# Side-chain replacements in a minibinder for methionine synthase

The target is bacterial methionine synthase.

Target sequence: MVKDGLTIVDEYLIPALDVVGRKYERGEIFLPQLIQSAETVKSAFIVIKENMNLEEEKQVSKGKIILATVKGDIHDIGKNIVKIILENYGFDIIDLGKDVPIANIVETAKKENIKLVGLSALMTTTVKSMEDTIKSLRENKVKCKIFVGGAVLNQEYADMIKADYYAKDAQEAVKIAQNLFKDINE

Starting binder sequence: SNLALRNLKAAIEFIEFLEGGYRDVKQAERDLAKYERKAAEATDPGEKARNEATVRELKDLIRNIERLAAEGFRDAIMALRRMIAAAIQ

Co-folded model of the target and the binder:
Amino acid sequence: MVKDGLTIVDEYLIPALDVVGRKYERGEIFLPQLIQSAETVKSAFIVIKENMNLEEEKQVSKGKIILATVKGDIHDIGKNIVKIILENYGFDIIDLGKDVPIANIVETAKKENIKLVGLSALMTTTVKSMEDTIKSLRENKVKCKIFVGGAVLNQEYADMIKADYYAKDAQEAVKIAQNLFKDINE
Amino acid sequence: SNLALRNLKAAIEFIEFLEGGYRDVKQAERDLAKYERKAAEATDPGEKARNEATVRELKDLIRNIERLAAEGFRDAIMALRRMIAAAIQ
């Protein structure tokens, strides 16, 4: 029963998902078909989980991180990827969402004693909001490190707006968090 | 122990956020149509240029969201593979 569920996932579901993913990446299918495939698999996951009798272990948090998509930007899919990966590595995420007012970020960082803030922007028109957020955190003397990410950003711009780090992808965000919280906890 | 459970949860979460990406694409497509009309109808050169810049940014945004959806789907597949590997141990 557990063996049969794992065999189904490994031999049938994963190969089928690989085909769908490659077709999407080649432009042969579009986002609705990708989501339809994903929803079918999500239903199967619930059944597989129940048949495997998996129980969640309690874990000690590695640290608490704010993630926010800056004011004026309502497109947070990249932030959500970073959130999921950081949670999988054991970090507690305070996800403020999208179109986040600067004051909310500052107030939450103070209230929660935050040591790391992650900001994202996907449009060039909202990168100014990112810079203003960084300035406000500094002006309010919030003692946190700040990493920035998003499709419209690069290392040169991150340096120009005085971010502490640039994360080109979610794995860079994990490395930043792991290194920062390792140093703090020593 | 429950490394398999963490990877299953990650896979489910990646799948769930794909619906958010779809909504973002549909909103960006509506905005794109709106600003394409505004650029075509603009008689002031400055207004026309601003609307055309917004059109370019919305097209870039749609491409970026669609790329991130592919990454998220791939990450879900990898999380499933890690779940399998952990469950066999």

All structures and outcomes below are computed predictions, plausible but not verified by measurement.

## G21V/R81N

Problem: In the starting binder, our first baseline, G21 grazes target L31 and I77, while R81 rests on target I14 and forms a salt bridge with D18. Would G21V/R81N disrupt binding?

Solution: Yes, predicted binding weakens, so the baseline stays. V21 finds no lasting contact, and N81 keeps target I14 but loses the salt bridge. A short, neutral asparagine cannot reproduce arginine's charge pairing, which may explain the drop, though either replacement could be responsible.

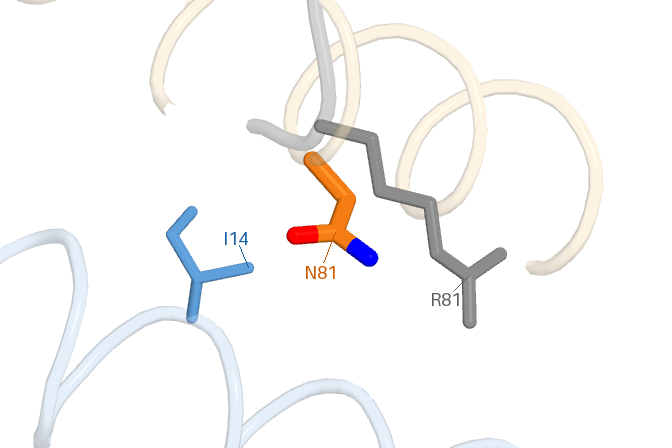
R81N beside target I14, with the old binder overlaid on the new pose, the old side chain gray, the new one orange and target residues blue. Throughout, dashed lines are the polar contacts of just the one model drawn; only those that persist from model to model count as bonds in the text.

## G21M

Problem: Binder G21, with no side chain, only brushes target L31 and I77. Is this binder worse than the baseline after G21M?

Solution: No, it is predicted to bind about the same, and the candidate is set aside. Methionine reaches target I77, while binder A69 gains contact with target Y24 and binder L68 loses target L122. These small shifts may cancel out.

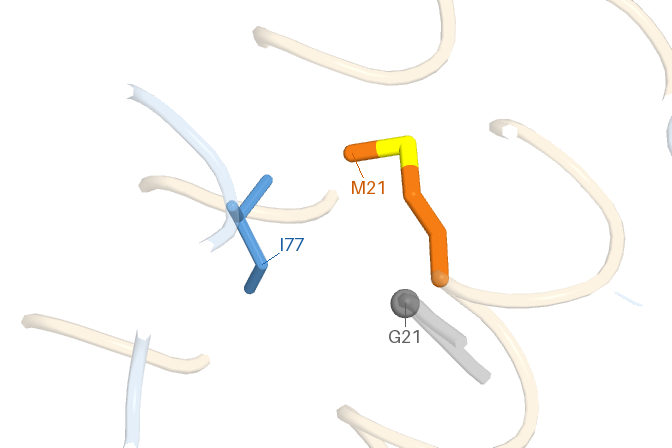
G21M beside target I77.

## A69H

Problem: Binder A69, on the second helix, sits at the edge of contact with target Y24, L31 and L34. In what direction, if any, would A69H move binding?

Solution: Sharply downward, by prediction, so alanine stays. The candidate has no reliable bound arrangement from which to read contacts. One possibility is that histidine's bulky, polar ring cannot fit a largely hydrophobic space that accommodates a methyl group.

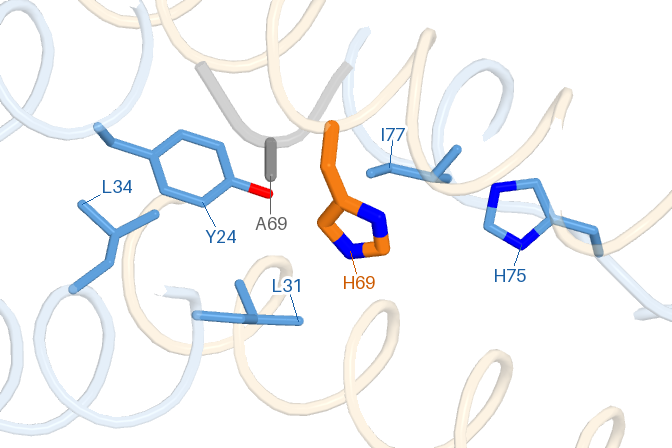
A69H among target Y24, L31, L34, H75 and I77.

## E66D/I77V

Problem: Binder E66 hydrogen-bonds through its backbone to target Y24, and binder I77 lies against target L17 and D18. Is this binder improved by E66D/I77V?

Solution: It appears not; predicted binding worsens greatly, and both replacements are dropped. Each removes just one carbon, yet the binder can no longer be placed with confidence. Valine might leave a gap, and aspartate is less favorable in a helix than glutamate, but their effects cannot be separated.

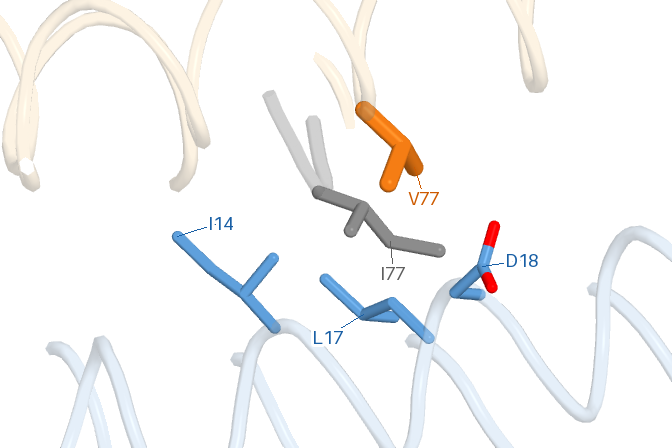
I77V beside target I14, L17 and D18.

## I88R

Problem: Binder I88, near the end of the second helix, has no consistent target contact. Would I88R disrupt binding?

Solution: No, it enhances predicted binding, and this candidate becomes the baseline. Arginine lies against target D10 and forms a salt bridge with it. Its length and positive charge probably let an idle position engage an acidic neighbor.

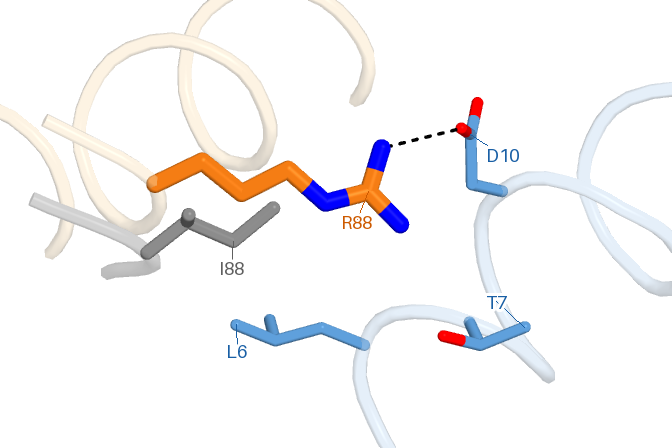
I88R near target L6, T7 and D10.

## I84K

Problem: One helical turn back, binder I84 nestles against target L6, V9 and D10. Does I84K make a worse binder than the baseline?

Solution: Yes, it is predicted to bind worse, so isoleucine stays. Lysine makes a salt bridge with target D10 but gives up L6 and V9. Covering those hydrophobic residues seems more valuable than offering D10 another positive partner.

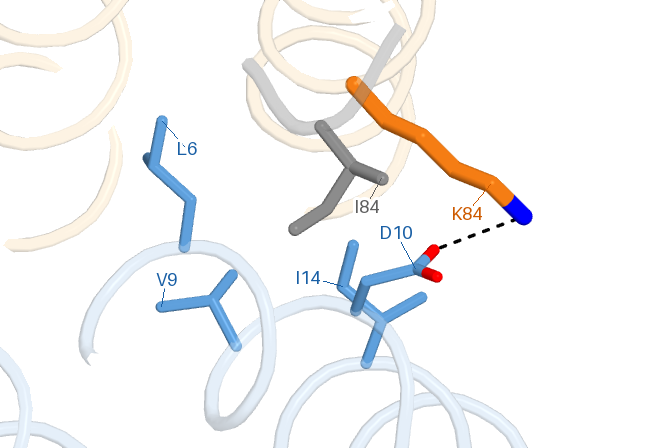
I84K with target L6, V9, D10 and I14.

## F17A

Problem: Binder F17, on the first helix, presses against target N80 and I84. Which way, if at all, would F17A move binding?

Solution: Upward by a large predicted margin, giving a new baseline. Alanine only skims target I77, N80 and I84, but contacts appear toward the start of the helix. Binder L5 reaches target M52, binder L8 reaches target I48, and binder N7 hydrogen-bonds to target N88. The large ring may have kept the helix from settling, so a residue that touches the target can still be a hindrance.

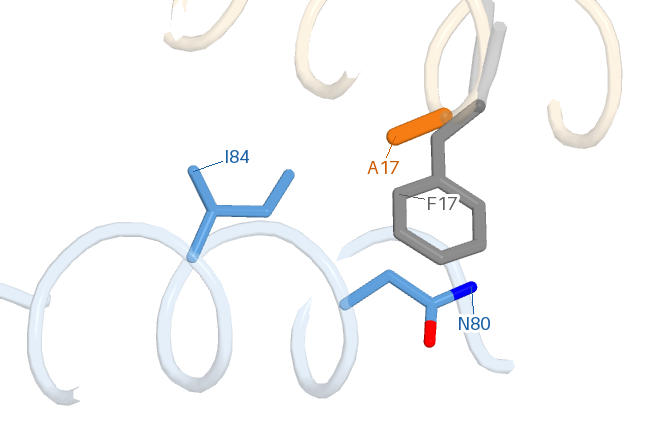
F17A beside target N80 and I84.

## F73I/L80W

Problem: Binder F73 spans target L17, V20, G21, L34 and A38, while binder L80 meets target V9, I14 and F45. Is this binder improved by F73I/L80W?

Solution: It appears not; modelled binding worsens, and the baseline holds. I73 retains only target L17 and L34, while W80 contacts target I14, L17, V41 and F45. The hydrogen bond from binder N7 to target N88 also disappears. Lost coverage at 73 or crowding at 80 could each contribute.

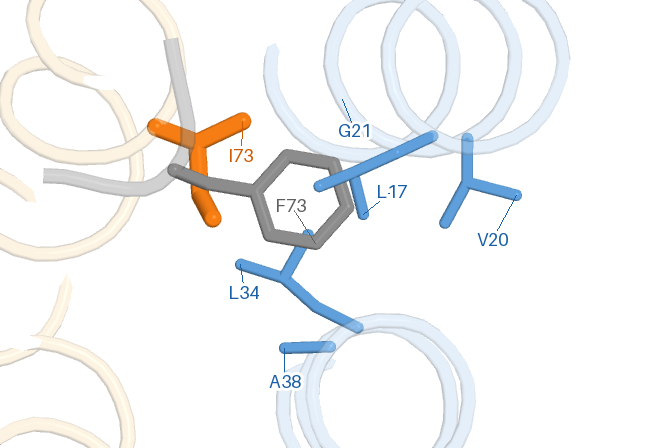
F73I among target L17, V20, G21, L34 and A38.

## F14M/A79L

Problem: Binder F14 sits on target I81, I84 and I85, whereas A79, on the binder's other helix, makes no lasting contact. Would F14M/A79L disrupt binding?

Solution: No, predicted binding improves, and both replacements join the baseline. M14 keeps the same isoleucine partners, and L79 reaches target I85 and N88. Leucine plausibly extends coverage of this hydrophobic patch, while flexible methionine may fit it more easily. This candidate alone cannot divide the credit.

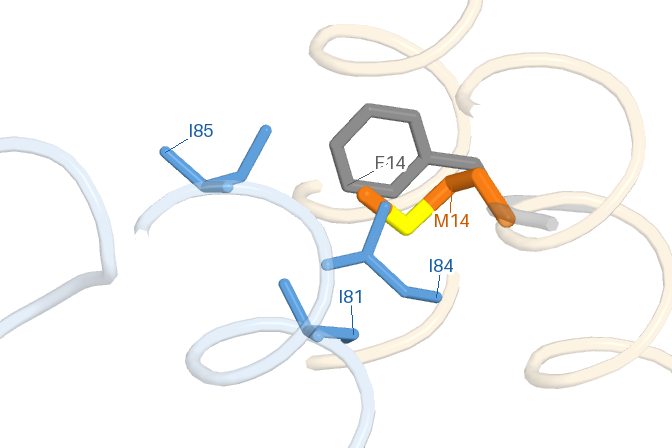
F14M against target I81, I84 and I85.

## L79N

Problem: Binder L79 now touches target I85 and N88. Is the binder worse than the baseline after L79N?

Solution: Yes, it is expected to bind worse, so leucine is kept. Asparagine loses target I85 and scarcely reaches N88, and binder R82 also loses its hydrogen bond to target N88. Since the two side chains are similar in size, the result suggests that hydrophobic character matters here.

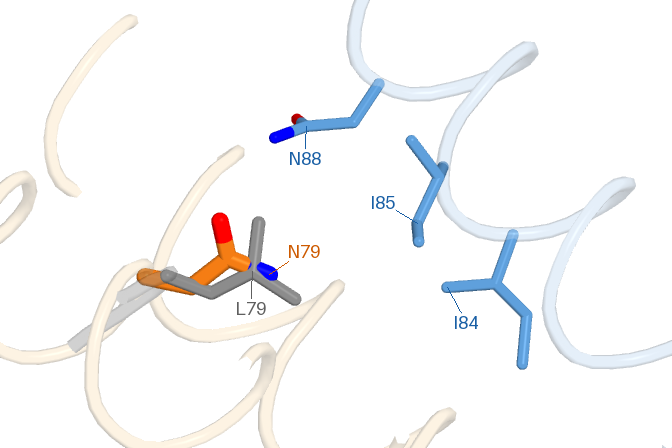
L79N near target I84, I85 and N88.

## L80V

Problem: Binder L80 leans on target I14 and F45. In what direction, if any, would L80V move binding?

Solution: Neither way; predicted binding stays put, as does the baseline. Valine still reaches both target residues, which probably explains why the smaller hydrophobic side chain suffices.

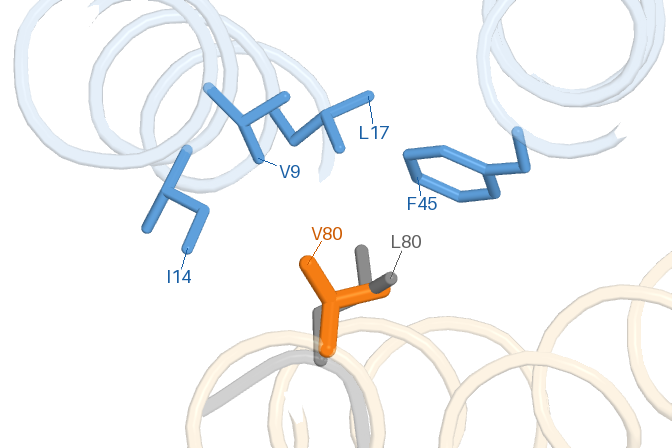
L80V with target V9, I14, L17 and F45.

## R74H

Problem: Binder R74 forms a salt bridge with target E25. Is this binder improved by R74H?

Solution: It appears not; predicted binding hardly changes, and arginine stays. Histidine has no persistent target contact, so the salt bridge seems dispensable. Charge pairs often gain little overall because both partners also interact well with water.

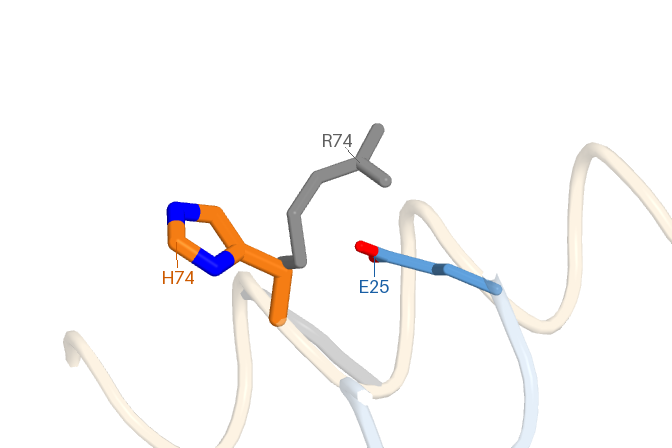
R74H beside target E25.

## L80M

Problem: The baseline still has L80 against target I14 and F45. Would L80M disrupt binding?

Solution: No, computed binding looks undisturbed, and the baseline is unchanged. Methionine keeps both partners and adds target L17 and V41. Together with valine, this suggests that once I14 and F45 are covered, extra reach buys little.

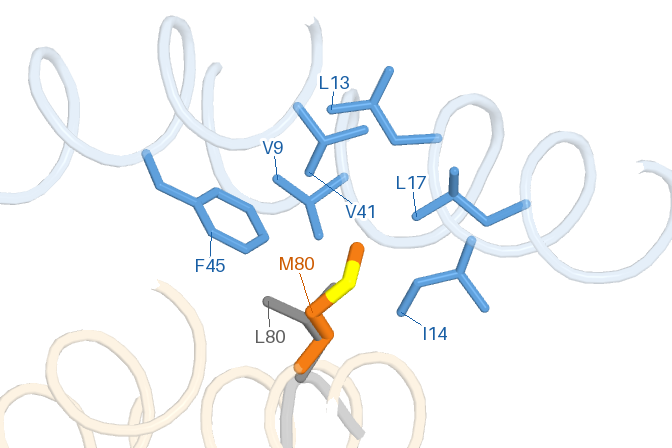
L80M among target V9, L13, I14, L17, V41 and F45.

## N2H

Problem: At the tip of the first helix, binder N2 lies along a target loop, touching E56 and E57 and hydrogen-bonding to the backbone of E55 and E57. Does N2H leave the binder worse than the baseline?

Solution: No, predicted binding is about the same, and asparagine remains. Histidine keeps the backbone bond to target E55, hydrogen-bonds to E57 and touches L54. The loop seems to accept either polar side chain.

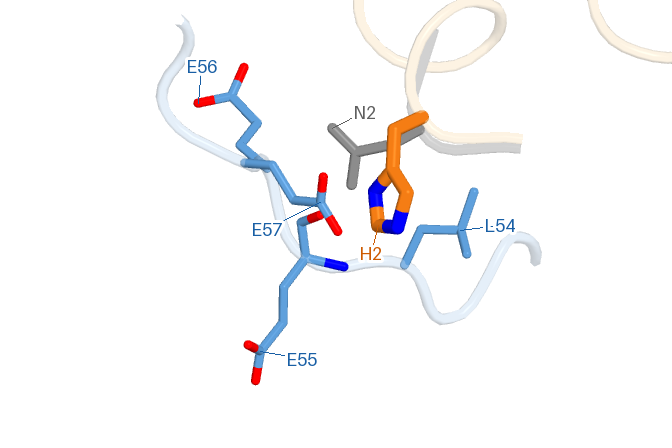
N2H beside target L54, E55, E56 and E57.

## I84Y

Problem: Binder I84 covers target L6, V9 and D10. Which way, if at all, would I84Y shift binding?

Solution: Predicted binding holds level, so the replacement is not adopted. Tyrosine loses target V9 but keeps D10 and, unlike lysine, L6, which may be why it is tolerated. Binder R88 also loses its salt bridge to target D10, and the contacts do not explain why that carries no evident cost.

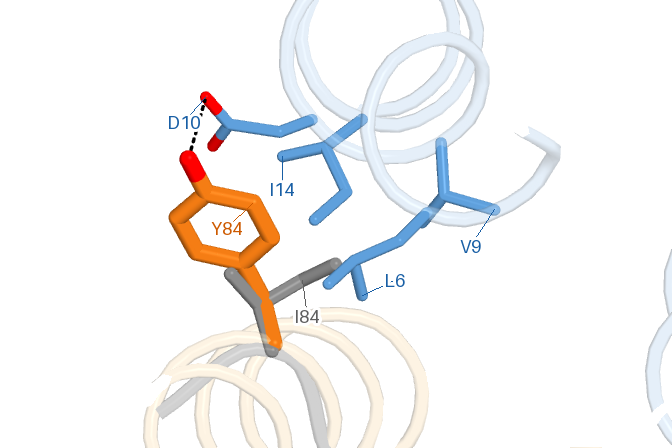
I84Y with target L6, V9, D10 and I14.

## E13M

Problem: Binder E13 touches target I84 and sits near another negative charge, target E87. Is this binder improved by E13M?

Solution: Apparently not; modelled binding is much the same, and glutamate stays. Methionine keeps target I84 and removes the like-charge pairing, but binder R6 loses its hydrogen bond to the backbone of target E87. The repulsion may be mild, or its relief may be offset.

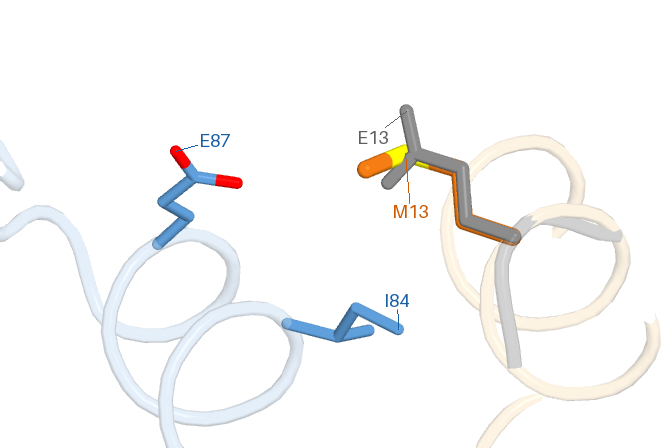
E13M near target I84 and E87.

## E13I

Problem: Binder E13, lying against target I84 and close to E87, gives way to a branched hydrophobic residue. Would E13I disrupt binding?

Solution: No, predicted binding looks undisturbed, and the baseline stands. As with methionine, the contact with target I84 survives and binder R6 loses its bond to target E87. This position seems fairly indifferent to charge and branching.

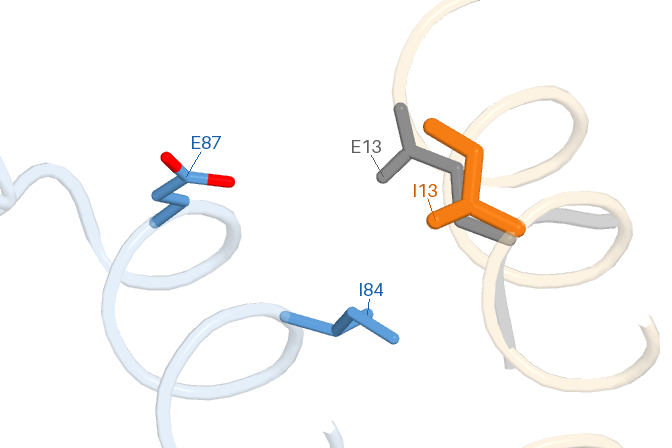
E13I near target I84 and E87.

## What this target wants from a binder

The best design overall carries F14M/F17A/A79L/I88R. It has a confidently modelled interface and is predicted to bind far better than the start.

Final binder sequence: SNLALRNLKAAIEMIEALEGGYRDVKQAERDLAKYERKAAEATDPGEKARNEATVRELKDLIRNIERLAAEGFRDAIMLLRRMIAAARQ

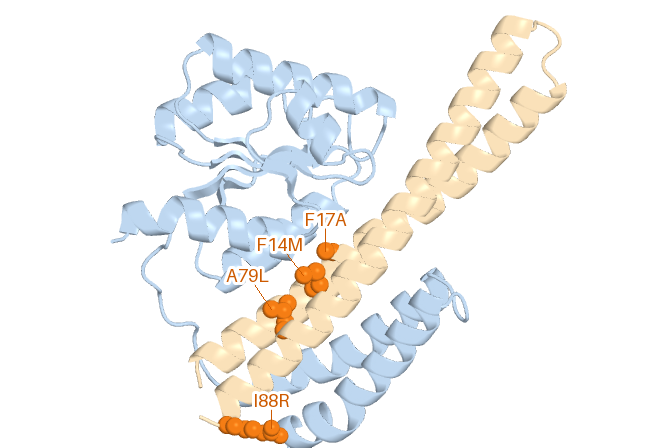
The whole final complex, with the target pale blue, the binder pale orange and side chains that differ from the start as orange spheres.

The predictions favor a hydrophobic face shared between the binder's helices. Binder M14 and L79 cover the target patch around I81, I84 and I85, with leucine preferred over asparagine at 79. Binder F73, I77, L80 and I84 follow the target surface that includes L6, I14, L17 and F45. Position 80 accepts leucine, valine or methionine, and 84 accepts isoleucine or tyrosine. Keeping binder E66, F73, I77 and R81 looks prudent, though that evidence comes only from paired replacements.

They also favor leaving room. Alanine at binder position 17 gives the largest predicted gain, and alanine at 69 fares far better than histidine. Near the end of the second helix, arginine at 88 suits target D10, while binder positions 2, 13 and 74 tolerate the alternatives tried.

The choices to avoid, by these predictions, are bulky rings at binder positions 17 and 69, the combined shortening of 66 and 77, and polar or charged replacements that surrender hydrophobic contact at 79 or 84.